Designing a nanobody against an RNA-binding S4 domain

The target is an RNA-binding S4 domain-containing protein from Alphaproteobacteria: MVADGREAQRLDAWLWCARLRKTRADCAKLVEAGVVRINRLPTDKPHARVRPGDVLTIAQGRGETGRIAVWRVVALAERRGPAAEAQALYEDLSGTG

The starting nanobody, numbered sequentially along its chain, is: QVQLQESGGGLVQPGGSLRLSCAASGSDADVFVMGWYRQVPGKERELVATIYEDGFTFFADSARGRFTISRGNAKNTVYLQMNNLKPEDTAVYYCWSLYDDGRIQNTWGQGTQVTVSS

This is the structural model for those sequences.
């Protein structure tokens, strides 16, 4: 429910539904590490609000090759569904080619 | 729309160095991320390094420690210094950027070939 009348969702919940990480807690930890930006501005708040049209920049370093995800938010998530449903939540602005 | 022009690619022996340059032009837009991806034929483009307007940098594991990234004086130019090059670094290197012209968008350069061979 959007309490202020605008469409928005918590960043950690949206990232979890988009399948960035296996659990919402892991998504929140990634945000708290300061590697996520909403529209150029870094945030460390898992409760930061995300809206359709926002661009998220996510710097990820793991045991595999590090990567940057650059996702335009297409829709807010109703649930964490299968991978195809998650991929429909965003437009990938990186990795084309 | 922002256009990117790469330069500095070429042929080098293993252990050698190359410096890639990329200049952004063609718009009054704010370019706030610049960086480099690379692509081996038949594979997806992969991140090499990026640099943000506030100085934050991010490197792929394969590049960390060997490559450095910096922005030029005008902030519309990015450099990738590649040291201790290995045959595995052979690829087409693409400049990439994010810019804001009222909406955040991305763009790619046309690519420059780096070949590391004996």
């Amino acid at each position: 429910m959007v309490a202020d009348g605008r469409e928005a969702q918590r960043l950690d919940a949206w990232l979890w539904c988009a399948r960035l990480r296996k659990t919402r807690a892991d998504c929140a930890k990634l945000v708290e590490a300061g590697v996520v930006r909403i529209n150029r501005l870094p945030t460390d708040k898992p409760h930061a609000r995300v809206r359709p049209g926002d661009v998220l920049t996510i710097a990820q370093g793991r045991g595999e090759t590090g990567r940057i995800a650059v996702w335009r938010v297409v829709a807010l998530a109703e649930r964490r569904g299968p991978a195809a449903e998650a991929q429909a939540l965003y437009e990938d602005l990186s990795g084309t080619g | 729309q922002v256009q990117l022009q790469e330069s500095g690619g070429g042929l080098v022996q293993p252990g050698g160095s190359l410096r890639l340059s990329c200049a952004a032009s063609g718009s009054d837009a704010d370019v706030f991320v610049m960086g480099w991806y690379r692509q081996v034929p038949g594979k997806e483009r992969e991140l090499v390094a990026t640099i943000y307007e506030d100085g934050f940098t991010f490197f792929a594991d394969s590049a960390r420690g060997r490559f450095t990234i910096s922005r030029g004086n005008a902030k519309n130019t990015v450099y990738l210094q590649m040291n201790n090059l290995k045959p595995e670094d052979t690829a087409v290197y693409y400049c990439w950027s994010l810019y804001d012209d009222g909406r955040i968008q991305n763009t790619w350069g046309q690519g420059t070939q780096v070949t590391v061979s004996s």

All structures and binding effects here, however plausible, are computed rather than measured.

What happens when the nanobody's Glu53 and Phe58, both in CDR2, each change to Tyr? Predicted affinity decreases. Tyr53 only rests against target Arg40, where Glu53 forms a salt bridge. Phe58 lies along the target's Ala59 to Gly61 and Gly66 to Ile68, whereas Tyr58 touches Ala59 and hydrogen-bonds to the Gln60 backbone. The new bond may not repay the lost packing and charge pairing. The starting design remains the incumbent, the best so far.

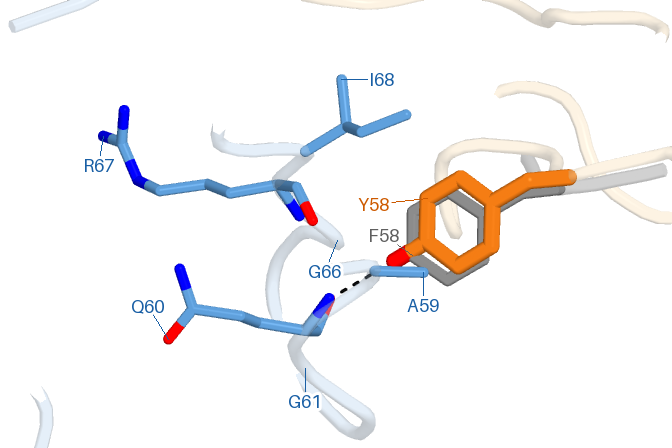
Phe58 to Tyr beside target Ala59, Gln60 and Ile68, with the old side chain gray, the new one orange and target residues blue. These views use one predicted model apiece and draw its polar contacts as dashes; a bond that most other predictions lack is treated as absent in the text.

How about Asp54 to Gln with Phe58 to Leu? Predicted affinity is about the same. Gln54 replaces a salt bridge to target Arg37 with a hydrogen bond, and the smaller Leu58 reaches only target Arg67 and Ile68. The nanobody's Trp96 gains a hydrogen bond to the target's Leu93 backbone, which may help compensate. Neither mutation is kept.

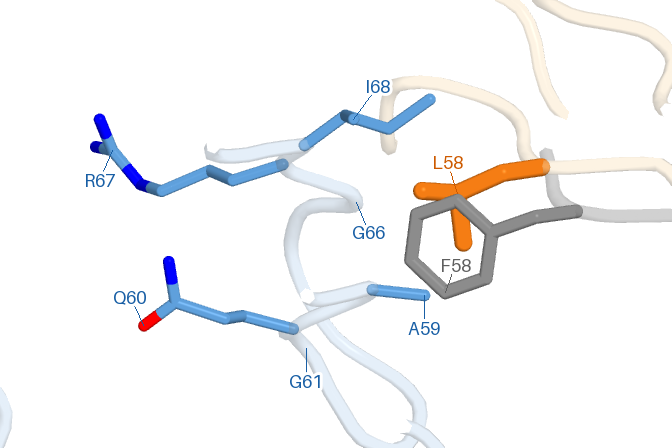
Phe58 to Leu, with target Ala59, Arg67 and Ile68.

What if Phe32 changes to Thr in CDR1 and Arg103 to Trp in CDR3? The calculation strongly disfavors the pair. In the incumbent, Phe32 leans on target Arg40, while Arg103 lies against target Arg72 despite their shared charge. The variant has no reliable binding pose, so the cause is unclear.

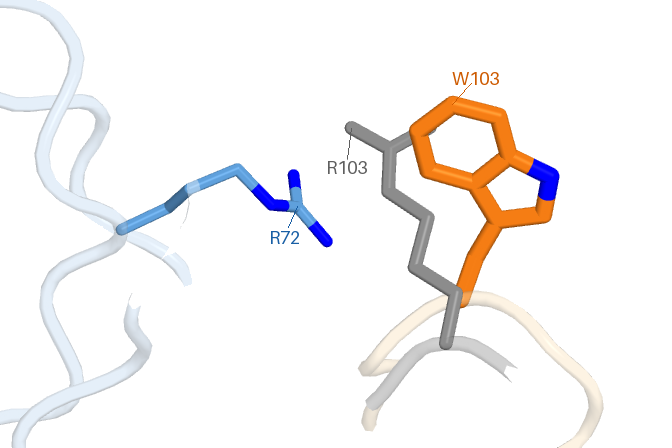
Arg103 to Trp near target Arg72.

Where do Glu53 to Ile and Asn106 to Glu, in CDR3, lead? Predicted affinity decreases sharply, and the model cannot place the nanobody with confidence. Ile cannot reproduce Glu53's salt bridge to target Arg40. Asn106 hydrogen-bonds to the target's Leu93 backbone, and Glu, longer and lacking a side-chain donor, may suit that spot poorly.

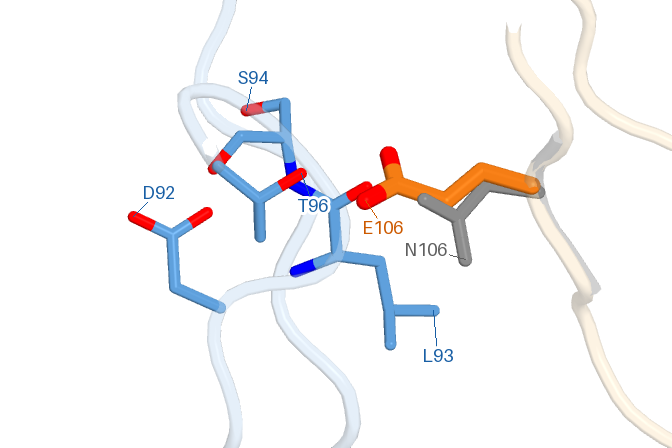
Asn106 to Glu, overlaid on the incumbent's pose, with target Asp92, Leu93 and Ser94.

What comes of Tyr52 to Phe in CDR2 with Arg103 to Gln? Computed binding hardly moves. Phe52 sits against target Arg37, Thr57 and Ile68 just as Tyr does, suggesting that the hydroxyl is dispensable. Gln103 removes the like-charge encounter with target Arg72, but also most of the contact. The incumbent stays.

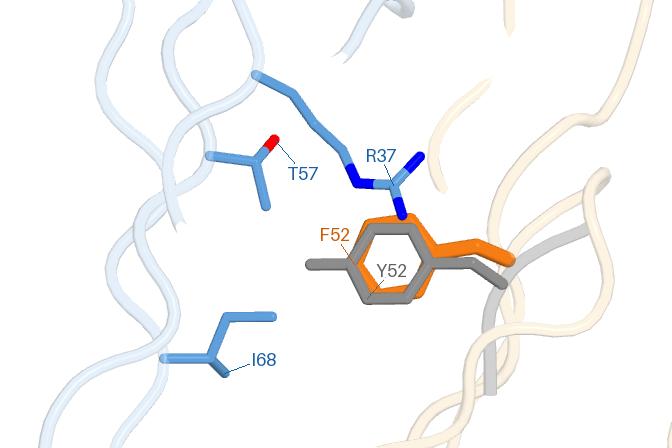
Tyr52 to Phe among target Arg37, Thr57 and Ile68.

How does the nanobody take Asp30 to Arg in CDR1 and Ile104 to Thr in CDR3? This step is predicted to boost binding, and it becomes the incumbent. The local contacts do not explain why. Arg30 puts a positive charge near target Arg40 in place of a salt bridge, and Glu53 loses its bridge there too. Ile104 touches target Asn39 and Val55 and makes a backbone hydrogen bond to Arg72, while Thr104 rests on Val55 and Leu93.

The gains come in the nanobody's framework. Tyr37 now meets target Arg67 and hydrogen-bonds to the Ile68 backbone, and Leu47 pairs backbone to backbone with target Gly66. Perhaps the mutations let the nanobody settle closer to this stretch.

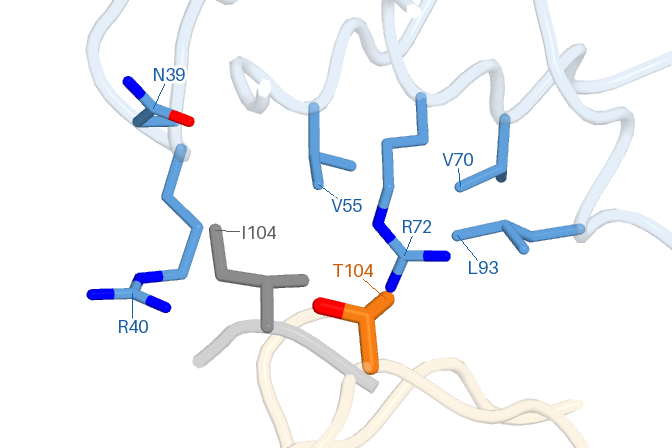
Ile104 to Thr, with target Asn39, Val55, Arg72 and Leu93.

What about Gln105 to Arg and Asn106 to Ser, neighbors in CDR3? The calculation favors them, and both join the incumbent. Neither Gln nor Arg at 105 makes lasting contact with the target. Ser106 keeps the hydrogen bonds that Asn now makes to the backbone of target Leu93 and Ser94. Nearby, the nanobody's Trp96 gains a hydrogen bond to the Ser94 backbone and Trp108 comes to rest on target Gly95. The shorter Ser may let this segment draw closer, though its contribution cannot be separated from that of Arg105.

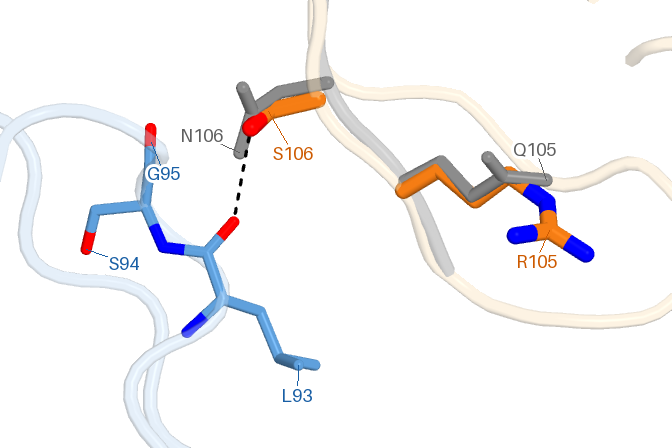
Asn106 to Ser and Gln105 to Arg, with target Leu93, Ser94 and Gly95.

How does Phe58 to Leu fare now, alongside Asp100 to Thr in CDR3? The combination is computed to be highly unfavorable. Phe58 by now covers target Val35 and Ala59 through Arg62, but Leu reaches just Ala59 and Ile68. Thr100 gives up the salt bridge to target Arg40 and scarcely reaches it. The framework hydrogen bonds from Tyr37 and Leu47 also disappear. Leu58 is tolerated in the earlier pairing, so its effect may depend on the pose or the accompanying mutation.

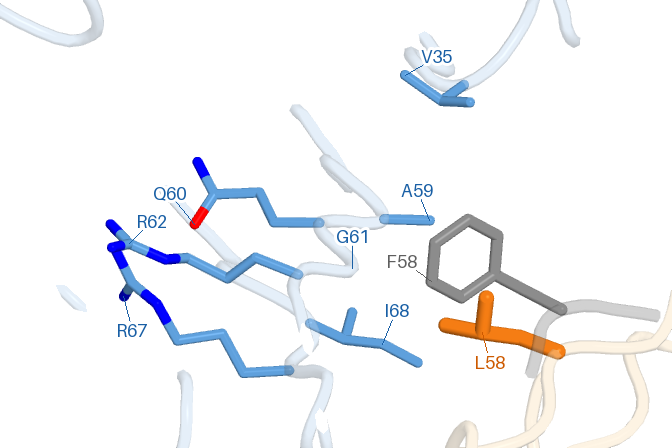
Phe58 to Leu, with target Val35, Ala59, Arg62 and Ile68.

What do Arg30 to Glu and Glu53 to Asp do? They leave predicted affinity roughly level, so the incumbent stands. Both new residues form salt bridges with target Arg40, where Arg30 presents a like charge and Glu53 only grazes it. Such pairs may earn little because charged groups must shed water to meet. Arg30 itself appears not to be essential.

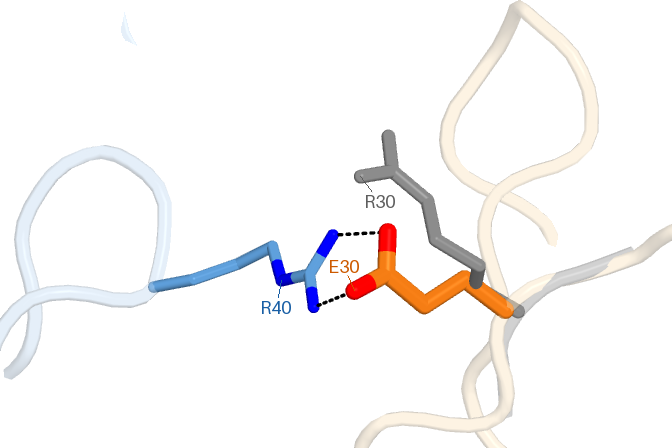
Arg30 to Glu beside target Arg40.

What follows from Phe58 to Gly with Arg103 to Lys? The step is predicted to diminish binding greatly. Position 103 has no persistent target contact with either residue. Gly58, lacking a side chain, abandons the patch at target Val35 and Ala59 through Arg62, and the nanobody's Asp61 loses its backbone pairing with target Gly61. The missing ring is the likelier cause, although the mutations come together.

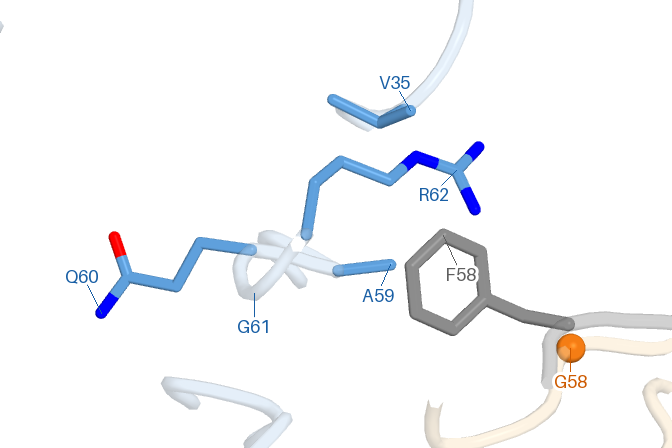
Phe58 to Gly, with target Val35 and Ala59 through Arg62.

How do Phe32 to Gln and Asp100 to Glu compare with the incumbent? The calculation shows no real preference, and neither is adopted. Gln32 keeps Phe's contact with target Arg40 but not with Arg37. Glu100 loses Asp's salt bridge to Arg40, while the nanobody's Glu53 regains one, hinting that the acids around this arginine can stand in for each other.

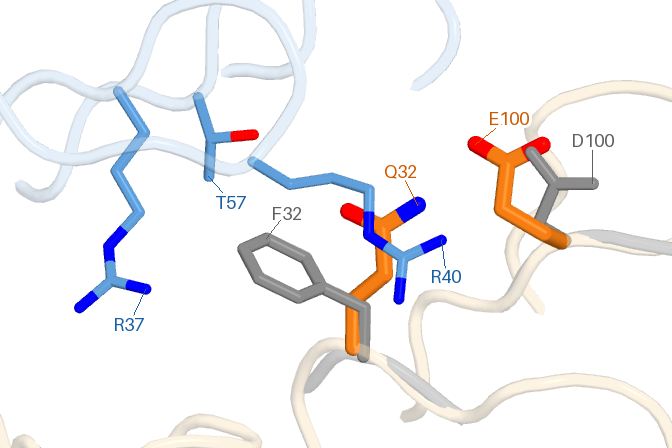
Phe32 to Gln and Asp100 to Glu, with target Arg37, Arg40 and Thr57.

What if Thr104 returns to Ile and Arg105 to Gln? Predicted affinity decreases steeply. Ile104 leaves target Leu93 and resumes its old contacts with Asn39, Val55 and Arg72, while Gln105 merely brushes Arg72. The framework hydrogen bonds from Tyr37 and Leu47 vanish. They first appear with Thr104, so a plausible reading is that Ile holds CDR3 in a position that compromises them, though position 105 may also contribute.

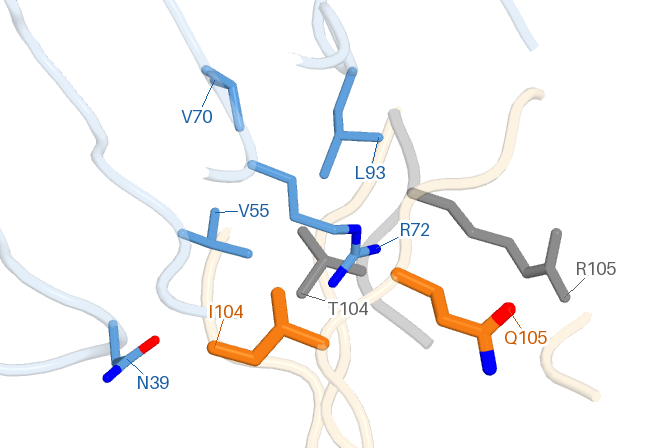
Thr104 to Ile and Arg105 to Gln, with target Asn39, Val55, Arg72 and Leu93.

What is the effect of Phe32 to Trp with Thr50 to Trp in CDR2? The pair is computed to be unfavorable. Trp32 trades target Arg37 for Asn39 and Val55 while staying on Arg40, and Trp50 extends from target Ile68 to Val70. But the pose shifts, and Tyr37 and Leu47 lose their hydrogen bonds to the target. The extra bulk seems to buy local contact at the framework's expense.

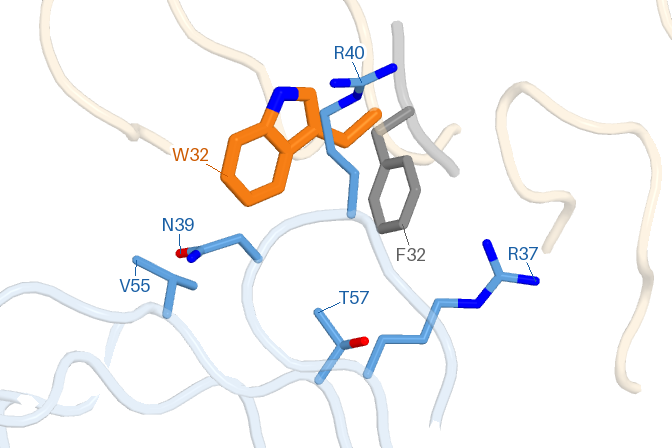
Phe32 to Trp, with target Arg37, Asn39, Arg40 and Val55.

And Phe58 to Leu together with Leu98 to Ile in CDR3? This is predicted to diminish binding substantially. Ile98 sits on target Val70 as Leu does, but Leu58 again retreats to target Ala59 and Ile68, and Asp61 loses its backbone bond to target Gly61. With a similar outcome from different partner mutations, the evidence suggests that this pose depends on the broad Phe ring.

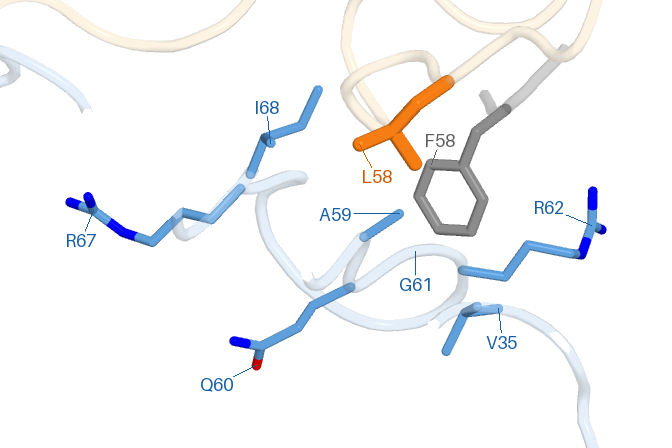
Phe58 to Leu, with target Ala59, Gly61, Arg62 and Ile68.

What happens with Arg30 to Glu and Tyr52 to Ser? The step is heavily disfavored by the calculation, and no convincing pose emerges. Glu30 is tolerated earlier, so suspicion falls on Ser52, which is probably too small to cover target Arg37 and Thr57 as an aromatic ring does.

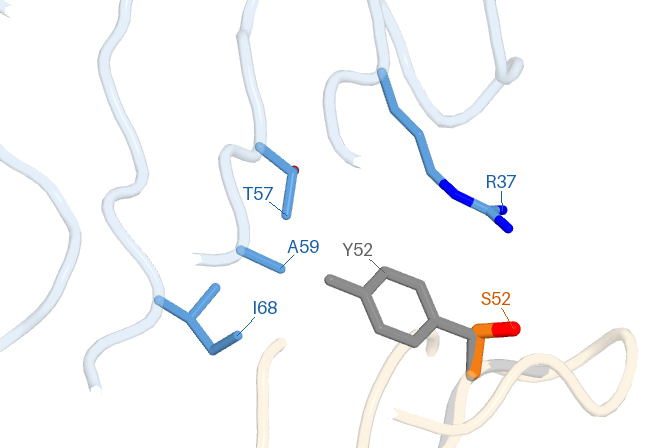
Tyr52 to Ser, overlaid on the incumbent's pose, with target Arg37, Thr57 and Ile68.

What of Asp54 to Glu with Thr104 to Ala? Predicted affinity decreases by a wide margin, and the binding pose is uncertain. Glu keeps the charge that pairs Asp54 with target Arg37 but adds length, while Ala offers less surface than Thr to target Leu93. With the similarly long Gln tolerated at 54 earlier, Ala104 is a reasonable but unproven suspect.

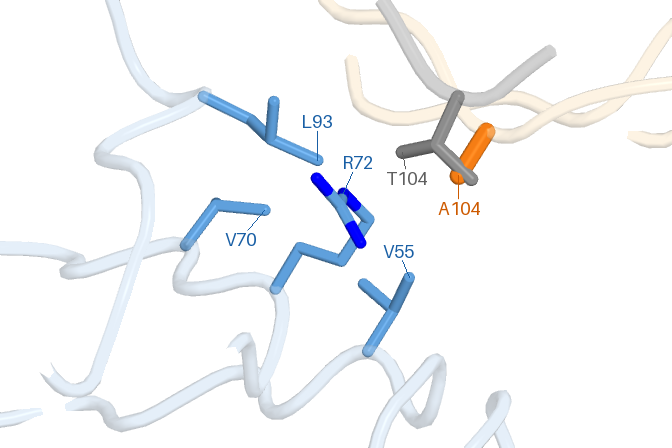
Thr104 to Ala, with target Val55, Val70 and Leu93.

The best design overall carries Asp30 to Arg, Ile104 to Thr, Gln105 to Arg and Asn106 to Ser. Its modelled interface is confident, and the calculation favors it strongly over the start: QVQLQESGGGLVQPGGSLRLSCAASGSDARVFVMGWYRQVPGKERELVATIYEDGFTFFADSARGRFTISRGNAKNTVYLQMNNLKPEDTAVYYCWSLYDDGRTRSTWGQGTQVTVSS

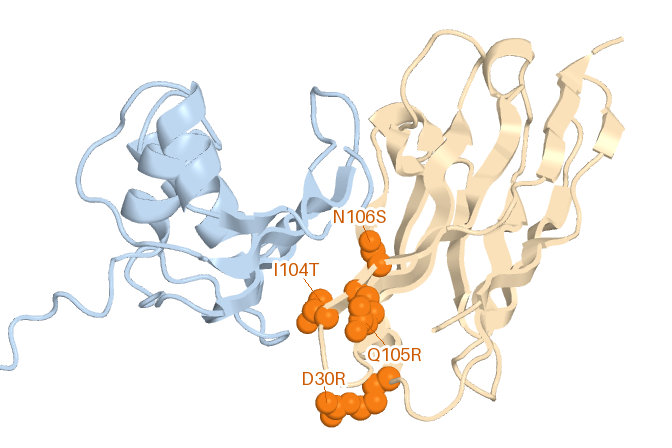
The final complex, with the target pale blue, the nanobody pale orange and side chains that differ from the start as orange spheres.

For this target, the predictions favor a nanobody with Phe58 spread over target Val35 and Ala59 through Arg62, and an aromatic ring at 52 against target Arg37 and Thr57. The best design also has Tyr37, Leu47 and Asp61 hydrogen-bonded to the backbone between target Gly61 and Ile68, and hydrophobic Trp96 and Leu98 on target Val70. Small polar residues, Thr104 and Ser106, appear to suit the target's Leu93 and Ser94, with Trp108 on Gly95 and Thr96.

Asp54 and Asp100 pair with target Arg37 and Arg40, but additional salt bridges to Arg40 bring no predicted gain. Bearing in mind that every mutation is tested in a pair, the calculations argue against shrinking the rings at 52 and 58, against Trp at both 32 and 50, against Ile or Ala at 104, and against changes that pull the framework off the target's backbone.